# Design review: a helical minibinder on ureidoglycolate hydrolase

The surface covered here, on ureidoglycolate hydrolase, is mostly nonpolar: a short helical stretch flanked by loops, with a few polar and acidic residues at its edges. Every structure and outcome below is computed: designs were judged by the interfaces in their predicted structures, and no binding was measured.

Target sequence: MIYTSSKSPPVRRRLARKDQRDKISMHEKSIKIQPLTQANFAPFGDVIEKDNHDFFPINQGLTERYHALSLAQVSGENVAVGMSIFHNLCATEIPFKIDMLERHPYGSQSFIPLQQQQFIIIVALPLDQTQPDEQQIFAFLSNGKQGITYHQGVWHHPLITLEANSDFLVVDRIGEGKNCDVHDLVESRWVVE

Starting minibinder sequence: VNYDELTPEEWLERAAAIRRRARARGPYTPSGGLSAEDRQEIAFLARARGLTFWEVRDIVAAL

A model of the two together, with the target as the first chain:
Amino acid sequence: MIYTSSKSPPVRRRLARKDQRDKISMHEKSIKIQPLTQANFAPFGDVIEKDNHDFFPINQGLTERYHALSLAQVSGENVAVGMSIFHNLCATEIPFKIDMLERHPYGSQSFIPLQQQQFIIIVALPLDQTQPDEQQIFAFLSNGKQGITYHQGVWHHPLITLEANSDFLVVDRIGEGKNCDVHDLVESRWVVE
Amino acid sequence: VNYDELTPEEWLERAAAIRRRARARGPYTPSGGLSAEDRQEIAFLARARGLTFWEVRDIVAAL
């Protein structure tokens, strides 16, 4: 039978706020969450938003088109750009720990929130052609009016949401071949406010 | 390519090539014309000089 990965998120347990803070020591590495902006996200992809973008009228002036805010990329034979819904079941509490990053070497991946919800984006700059630079991991908080596209091959963490049952339109590659590289961090990172 | 061994001229030539490719793709791309490969090269150029990605991107834009 087909094997599924055992990399499911840990089962959430109720933790007192004090207990979570006690897990972070002065010797553990942490990443401070920043606001998501196109300027700080530029190495990693596009921020899909109307703010600070030009538009032009269409439909005899009844529609304003914010044109080409992101362009989907795919590589390989017999591939398409598809649209899927990711329904994220659980809310993640801040602070939380990450221990891996992934990338999609053969396509971009867009996430557009369907409920105007905020979400957390975690990305890393490359160290070389095969690994992220673990000294350059960044965390961003979207503002509820923003989607993103990870450019092809960008190291990132799987979707993290702050509310349960959170829906996203996802635009990414549909095709054969392995399109997910995983890198386990040498040292975990706490993601903090 | 071994980015740590680039001479200053070779380094600048690679940065200028990134700018030329970006401009050729035009102003209507959301990334200012930078491809995924261009961004990866910016990251490597930056590390080779102890600069940030954003510093090298600004250098590229000014060329």
């Amino acid at each position: 039978m087909i094997y599924t990965s055992s990399k499911s998120p840990p089962v959430r347990r109720r933790l007192a706020r004090k207990d979570q803070r006690d897990k972070i020591s002065m010797h553990e590495k942490s990443i401070k969450i920043q606001p998501l902006t196109q300027a700080n996200f530029a190495p990693f992809g596009d921020v899909i938003e109307k703010d600070n973008h030009d538009f032009f009228p269409i439909n005899q002036g009844l529609t304003e088109r914010y044109h080409a805010l992101s362009l989907a990329q795919v590589s390989g034979e017999n591939v398409a750009v598809g649209m899927s819904i990711f329904h994220n079941l659980c809310a993640t509490e801040i602070p939380f720990k990450i221990d891996m990053l992934e990338r999609h070497p053969y396509g971009s991946q867009s996430f557009i929130p369907l409920q105007q919800q905020q979400f957390i984006i975690i990305v890393a700059l490359p160290l070389d052609q095969t690994q992220p630079d673990e000294q350059q991991i960044f965390a961003f908080l979207s503002n509820g009016k923003q989607g993103i596209t990870y450019h092809q091959g960008v190291w990132h963490h799987p979707l993290i949401t702050l509310e349960a049952n959170s829906d996203f339109l996802v635009v990414d590659r549909i095709g054969e071949g392995k399109n997910c590289d995983v890198h386990d961090l040498v040292e975990s990172r706490w993601v903090v406010e | 390519v071994n980015y740590d061994e680039l001479t200053p001229e070779e380094w600048l030539e690679r940065a200028a090539a990134i700018r030329r490719r970006a401009r050729a793709r035009g102003p209507y791309t959301p990334s200012g014309g930078l491809s995924a490969e261009d961004r990866q090269e910016i990251a490597f150029l930056a590390r080779a000089r102890g600069l940030t990605f954003w510093e090298v991107r600004d250098i590229v834009a000014a060329l």

The binder met this surface with a loop and two helices. In the loop, its Pro30 packed against target Asp46, Leu69, Ser70 and Leu71. On helix 2, Arg39 packed on target Pro43 and His151 and hydrogen-bonded to His151; Ala43 and Phe44 lay against target Pro126, Phe44 also reaching Asp128; and Arg47 packed on target Leu127 and hydrogen-bonded to its backbone. On helix 3, Phe53 packed on target Pro43 and Leu125, while Trp54 packed on target Asn40, Pro43 and Phe138 and hydrogen-bonded to the backbone of Ala39.

Each design below was built on the template, meaning the best design up to that point.

## R39F and F44W

This design paired the substitutions R39F and F44W on helix 2. Predicted affinity decreased sharply, and the template stayed as it was. Arg39 had packed on target Pro43 and His151 with a hydrogen bond to His151, and Phe44 had packed on target Pro126 and Asp128. The model could not place either new side chain with confidence. Phenylalanine cannot replace arginine's charge or hydrogen bonding, which may have contributed, but the pair leaves the blame unassigned.

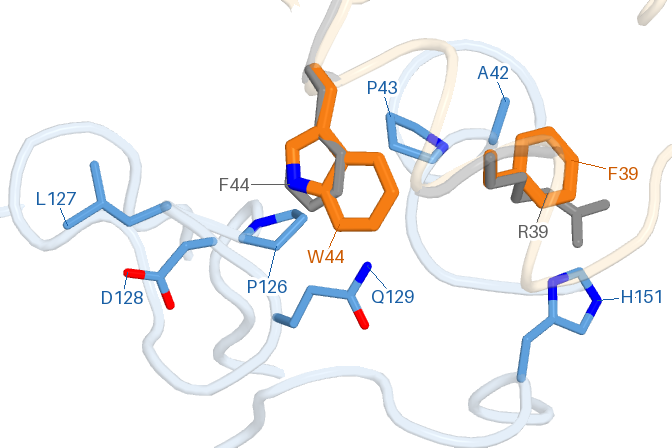
R39F and F44W laid onto the earlier design's pose, with the old side chains gray, the new ones orange, and target residues including Pro43, Pro126, Asp128 and His151 blue. Each close-up shows one of several predicted models, with close polar atoms joined by dashes; the discussion ignores those that don't recur across predictions.

## Y28F and W54F

Here Y28F in the loop was joined to W54F on helix 3. Predicted affinity again decreased sharply, so the template was kept. Tyr28 had only grazed target Ala68. Trp54 did much more, packing on target Asn40, Pro43 and Phe138 and hydrogen-bonding to the backbone of Ala39. No reliable interface was modelled for the new pair. Phenylalanine keeps an aromatic ring but cannot make tryptophan's hydrogen bond, a plausible though unisolated cause.

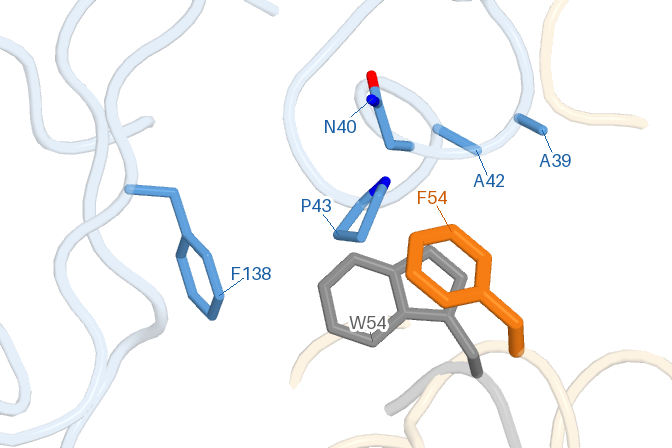
W54F beside target residues Ala39, Asn40, Ala42, Pro43 and Phe138.

## Q40M and A61E

The next design combined Q40M on helix 2 with A61E on helix 3. Predicted affinity increased greatly, and the design became the new template. Gln40 had lightly touched target Pro126, Asp128 and Gln129; Met40 packed firmly on all three. Position 61 had no steady target contact before or after. Nearby, Arg39 gained a hydrogen bond to the backbone of target Gln152, while binder Pro30 kept Leu71, gained Gln73 and lost Asp46, Leu69 and Ser70. Methionine's nonpolar side chain probably suits this patch better than glutamine's polar one, but the contacts cannot say what A61E added.

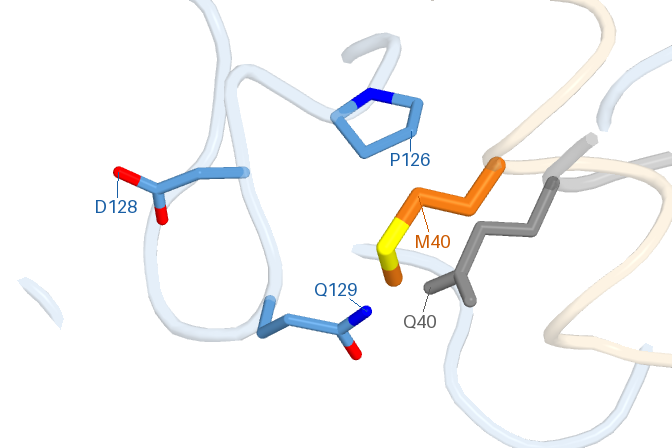
Q40M beside target residues Pro126, Asp128 and Gln129.

## G32W

G32W put a large aromatic side chain into the binder's loop. Predicted affinity decreased, and the template did not change. Gly32 had made no steady contact, whereas Trp32 hydrogen-bonded to target Asp46 and packed on Ala68 and Leu71. These added contacts do not explain the loss; one possibility is that so bulky a residue strained the loop.

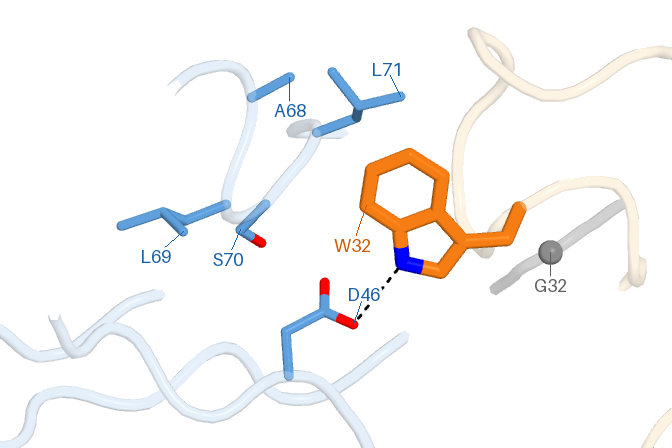
G32W beside target residues Asp46, Ala68, Leu69, Ser70 and Leu71.

## F53L

With F53L, a single substitution on helix 3, predicted affinity decreased sharply; the template was retained. Phe53 had packed on target Pro43 and Leu125, and with Leu53 the model no longer gave a trustworthy interface. Leucine is still nonpolar but has no aromatic ring, which suggests that the ring itself matters here.

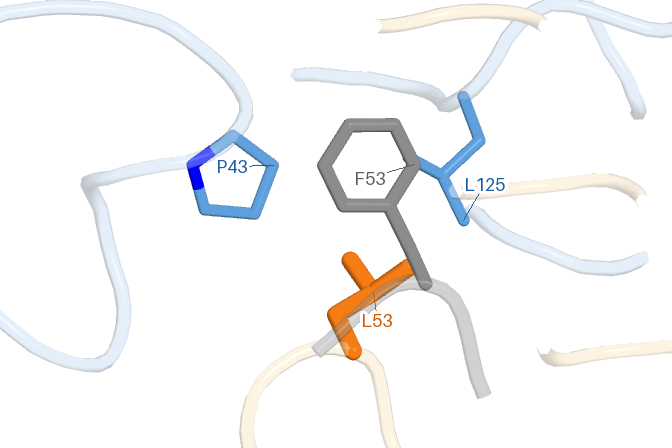
F53L beside target residues Pro43 and Leu125.

## F44G

F44G removed a whole aromatic side chain from helix 2, yet predicted affinity was essentially unchanged, and the template stood. Phe44 had packed on target Leu127 and Asp128; Gly44 made no steady contact at all. The ring therefore seems to have contributed little to this interface, despite its contacts.

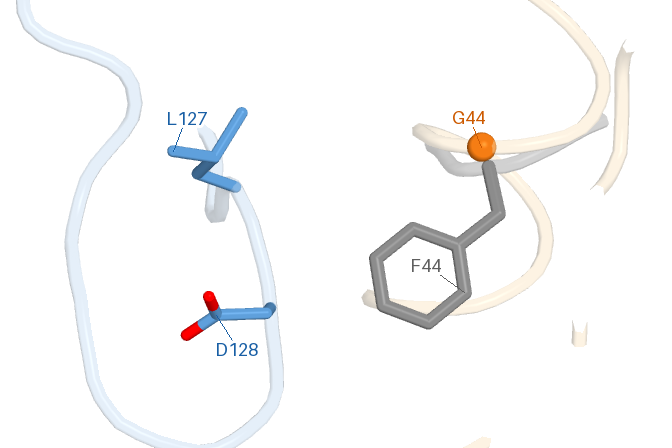
F44G beside target residues Leu127 and Asp128.

## R39N and F44L

This design joined R39N to F44L, both on helix 2. Predicted affinity decreased, and the template carried on. Arg39 had packed on target His151 and hydrogen-bonded to the backbone of Gln152; Asn39 instead hydrogen-bonded to the backbone of Ala42. Leu44 only skimmed target Pro126, Leu127 and Asp128. The pose also shifted, costing binder Ser31 its contacts with target His151 and binder Pro30 its packing on Gln73. Since F44G had cost little, the shorter, uncharged Asn39 is the likelier problem, though this pair does not prove it.

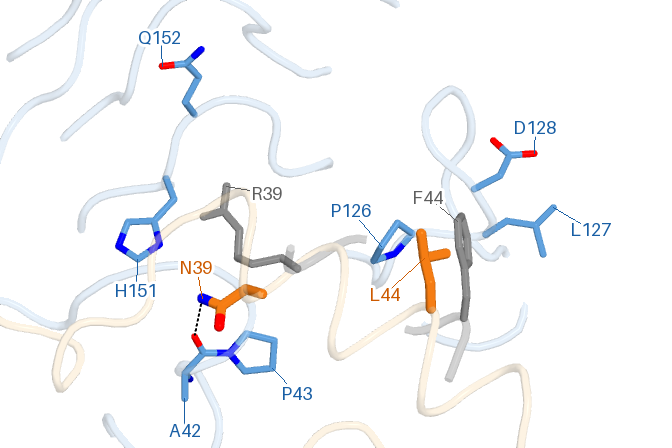
R39N and F44L beside target residues including Ala42, Pro43, Leu127, Asp128, His151 and Gln152.

## A36Q and F53Y

A36Q on helix 2 was tried together with F53Y on helix 3. Predicted affinity barely moved, and the template remained. Ala36 had brushed target Gln152; Gln36 made similarly light contact with Arg103, Pro105, Gln152 and Gly153. Tyr53 packed on target Pro43 and Leu125 just as Phe53 had. Tyrosine retains the aromatic ring, which may be why it was tolerated.

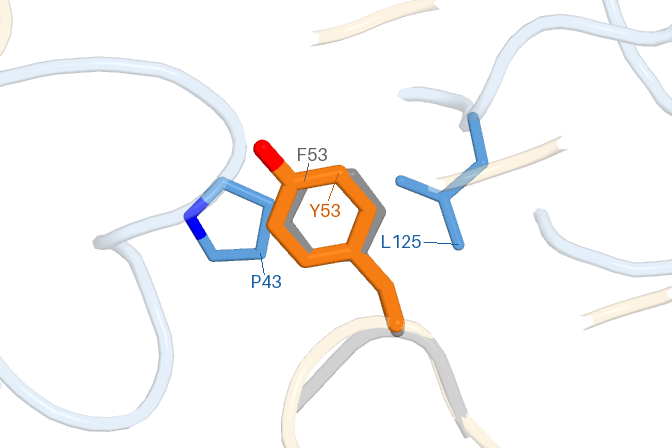
F53Y beside target residues Pro43 and Leu125.

## R47M and F53I

R47M on helix 2 came with F53I on helix 3. Predicted affinity decreased sharply, leaving the template in place. Arg47 had packed on target Leu127, hydrogen-bonded to the backbone of Pro126 and Leu127, and formed a salt bridge with Asp133. Phe53 had packed on target Pro43 and Leu125. Neither replacement was placed with confidence. Methionine has no charge to offer Asp133 and isoleucine has no ring, so either change could have done the harm.

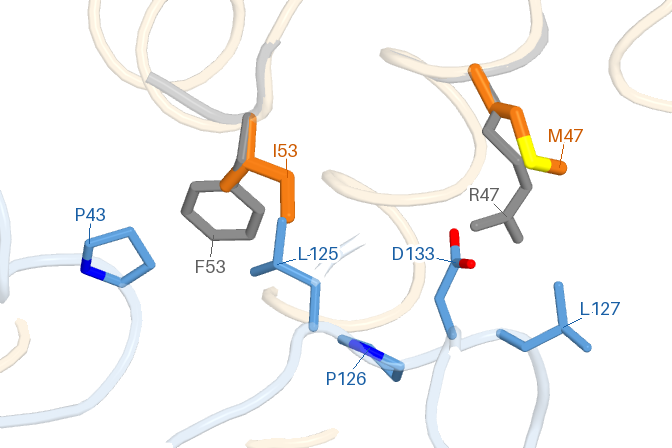
R47M and F53I laid onto the earlier design's pose, beside target residues Pro43, Leu125, Pro126, Leu127 and Asp133.

## P30H and R39K

P30H in the loop was combined with R39K on helix 2. Predicted affinity held about level, so the template was not replaced. Pro30 had packed on target Leu71 and Gln73. His30 packed on target Gln38, Asp46 and His53, with hydrogen bonds to Gln38 and to the backbone of Val47 and Leu69. Lys39 packed on target Pro43 and His151, hydrogen-bonding to His151 and to the backbone of Ala42. The pose shifted, and binder Ser31 lost target His151. So many new polar contacts without a predicted gain suggest offsetting costs, which the pair cannot separate.

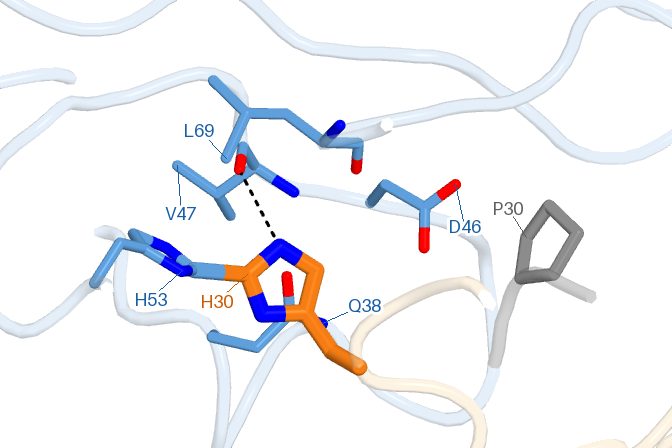
P30H, with the old binder laid onto the new pose, beside target residues Gln38, Asp46, Val47, His53 and Leu69.

## F53Y

F53Y was also tested by itself. Predicted affinity stayed about the same, and so did the template. Tyr53 again packed on target Pro43 and Leu125, as Phe53 had. The added hydroxyl apparently neither helped nor hurt.

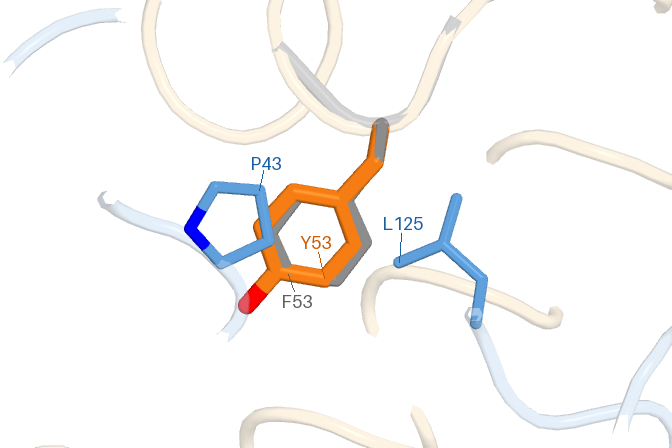
F53Y, as a single substitution, beside target residues Pro43 and Leu125.

## R39K

R39K alone swapped one positively charged side chain for another. Predicted affinity increased, and this design became the new template. Arg39 had packed on target His151 and hydrogen-bonded to the backbone of Gln152. Lys39 packed on target Ala42, Pro43 and His151, with hydrogen bonds to His151 and the backbone of Ala42. In the shifted pose, binder Ala36 now packed on target His151 and Phe44 on Pro126, while Ser31 let go of His151. Lysine's flexible, charged chain appears to suit this mixed polar and nonpolar spot. Set against the previous pairing, the result also hints that P30H had cancelled the benefit.

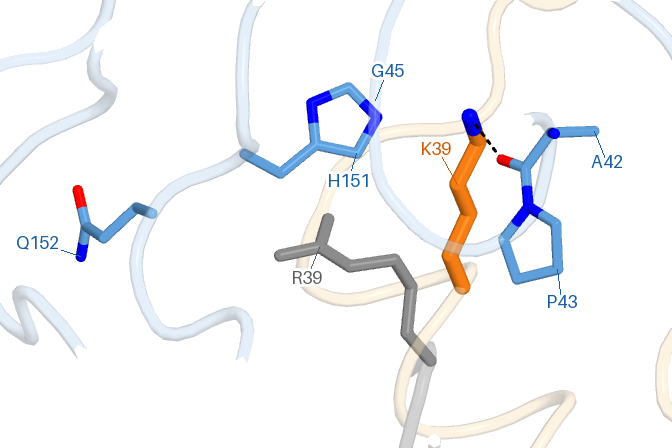
R39K beside target residues Ala42, Pro43, Gly45, His151 and Gln152.

## P30K and R57V

P30K in the loop was paired with R57V on helix 3. Predicted affinity decreased sharply, and the template was unchanged. Pro30 had packed on target Asp46, Leu69, Ser70 and Leu71, while Arg57 had only lightly touched Ala42. No dependable interface was modelled. Trading a compact nonpolar residue for a long charged one may have disturbed the loop's packing, but R57V cannot be excluded.

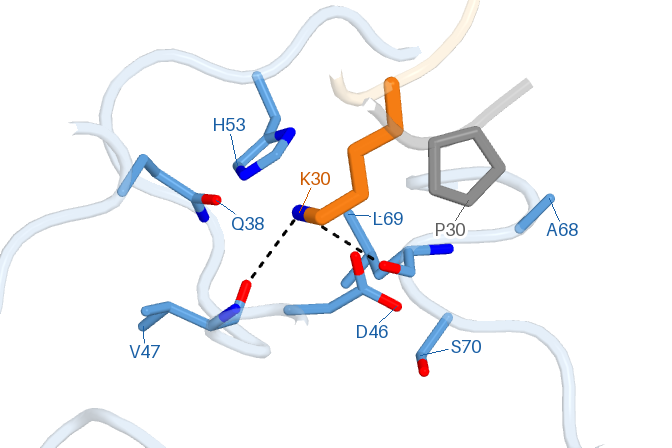
P30K beside target residues including Gln38, Asp46, His53, Leu69 and Ser70.

## P30W and W54S

This design made P30W in the loop and W54S on helix 3. Predicted affinity decreased sharply; the template stayed. It gave up Pro30's packing on target Asp46, Leu69, Ser70 and Leu71, and Trp54's packing on Asn40, Pro43 and Phe138 with its hydrogen bond to the backbone of Ala39. The model was not confident of any replacement contacts. Serine is far too small to fill tryptophan's place, a likely but unisolated contributor.

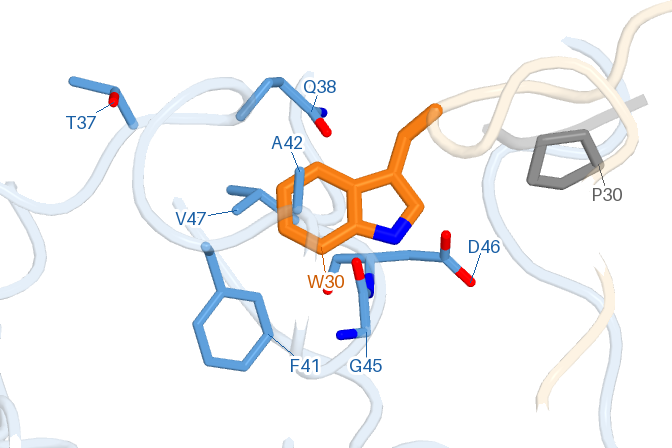
P30W laid onto the earlier design's pose, beside target residues including Gln38, Phe41, Ala42, Asp46 and Val47.

## K39F

K39F replaced the lysine on helix 2 with an aromatic residue. Predicted affinity decreased sharply, and the template was kept. Phe39 still packed on target Pro43 and His151, but the hydrogen bonds to His151 and the backbone of Ala42 were gone, as was binder Ala36's packing on His151. Nonpolar contact alone seems not to be enough here.

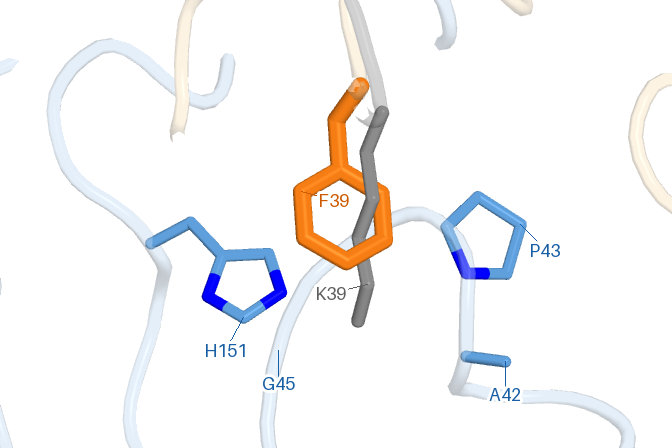
K39F beside target residues Ala42, Pro43, Gly45 and His151.

## The final design

The best design carried Q40M, A61E and R39K, and its predicted affinity was far higher than the starting design's.

Final minibinder sequence: VNYDELTPEEWLERAAAIRRRARARGPYTPSGGLSAEDKMEIAFLARARGLTFWEVRDIVEAL

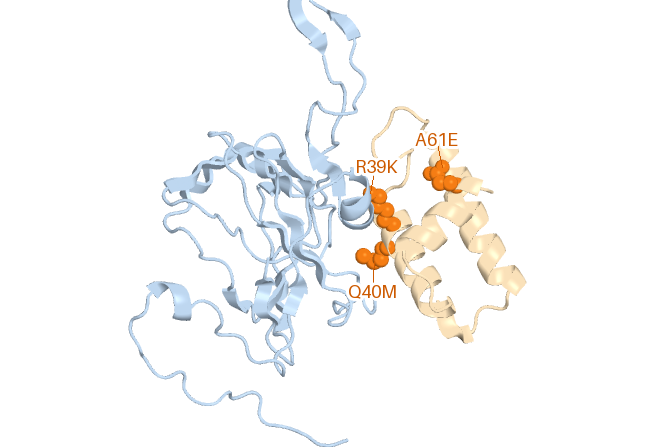
The whole final complex, with the target pale blue, the binder pale orange, and side chains that differ from the start shown as orange spheres.

## What this target wants from a binder

The predictions favor an aromatic residue at position 53 against target Pro43: Phe and Tyr served equally, while Leu failed alone and Ile failed in a pair. They favor Lys at position 39, where charge and hydrogen bonding meet target His151 and Ala42; Arg was workable, and Phe is best avoided. Met40 looks well matched to the patch around target Pro126, though it was tested only alongside A61E.

Trp54 and Arg47 are sensible to keep, since every design that changed them lost predicted affinity, but always with a second substitution present. Pro30 also looks worth keeping, with the same caution. Position 44 tolerates change, as the glycine result showed. Finally, extra contacts are no guarantee: Trp32 made several, and predicted affinity still decreased.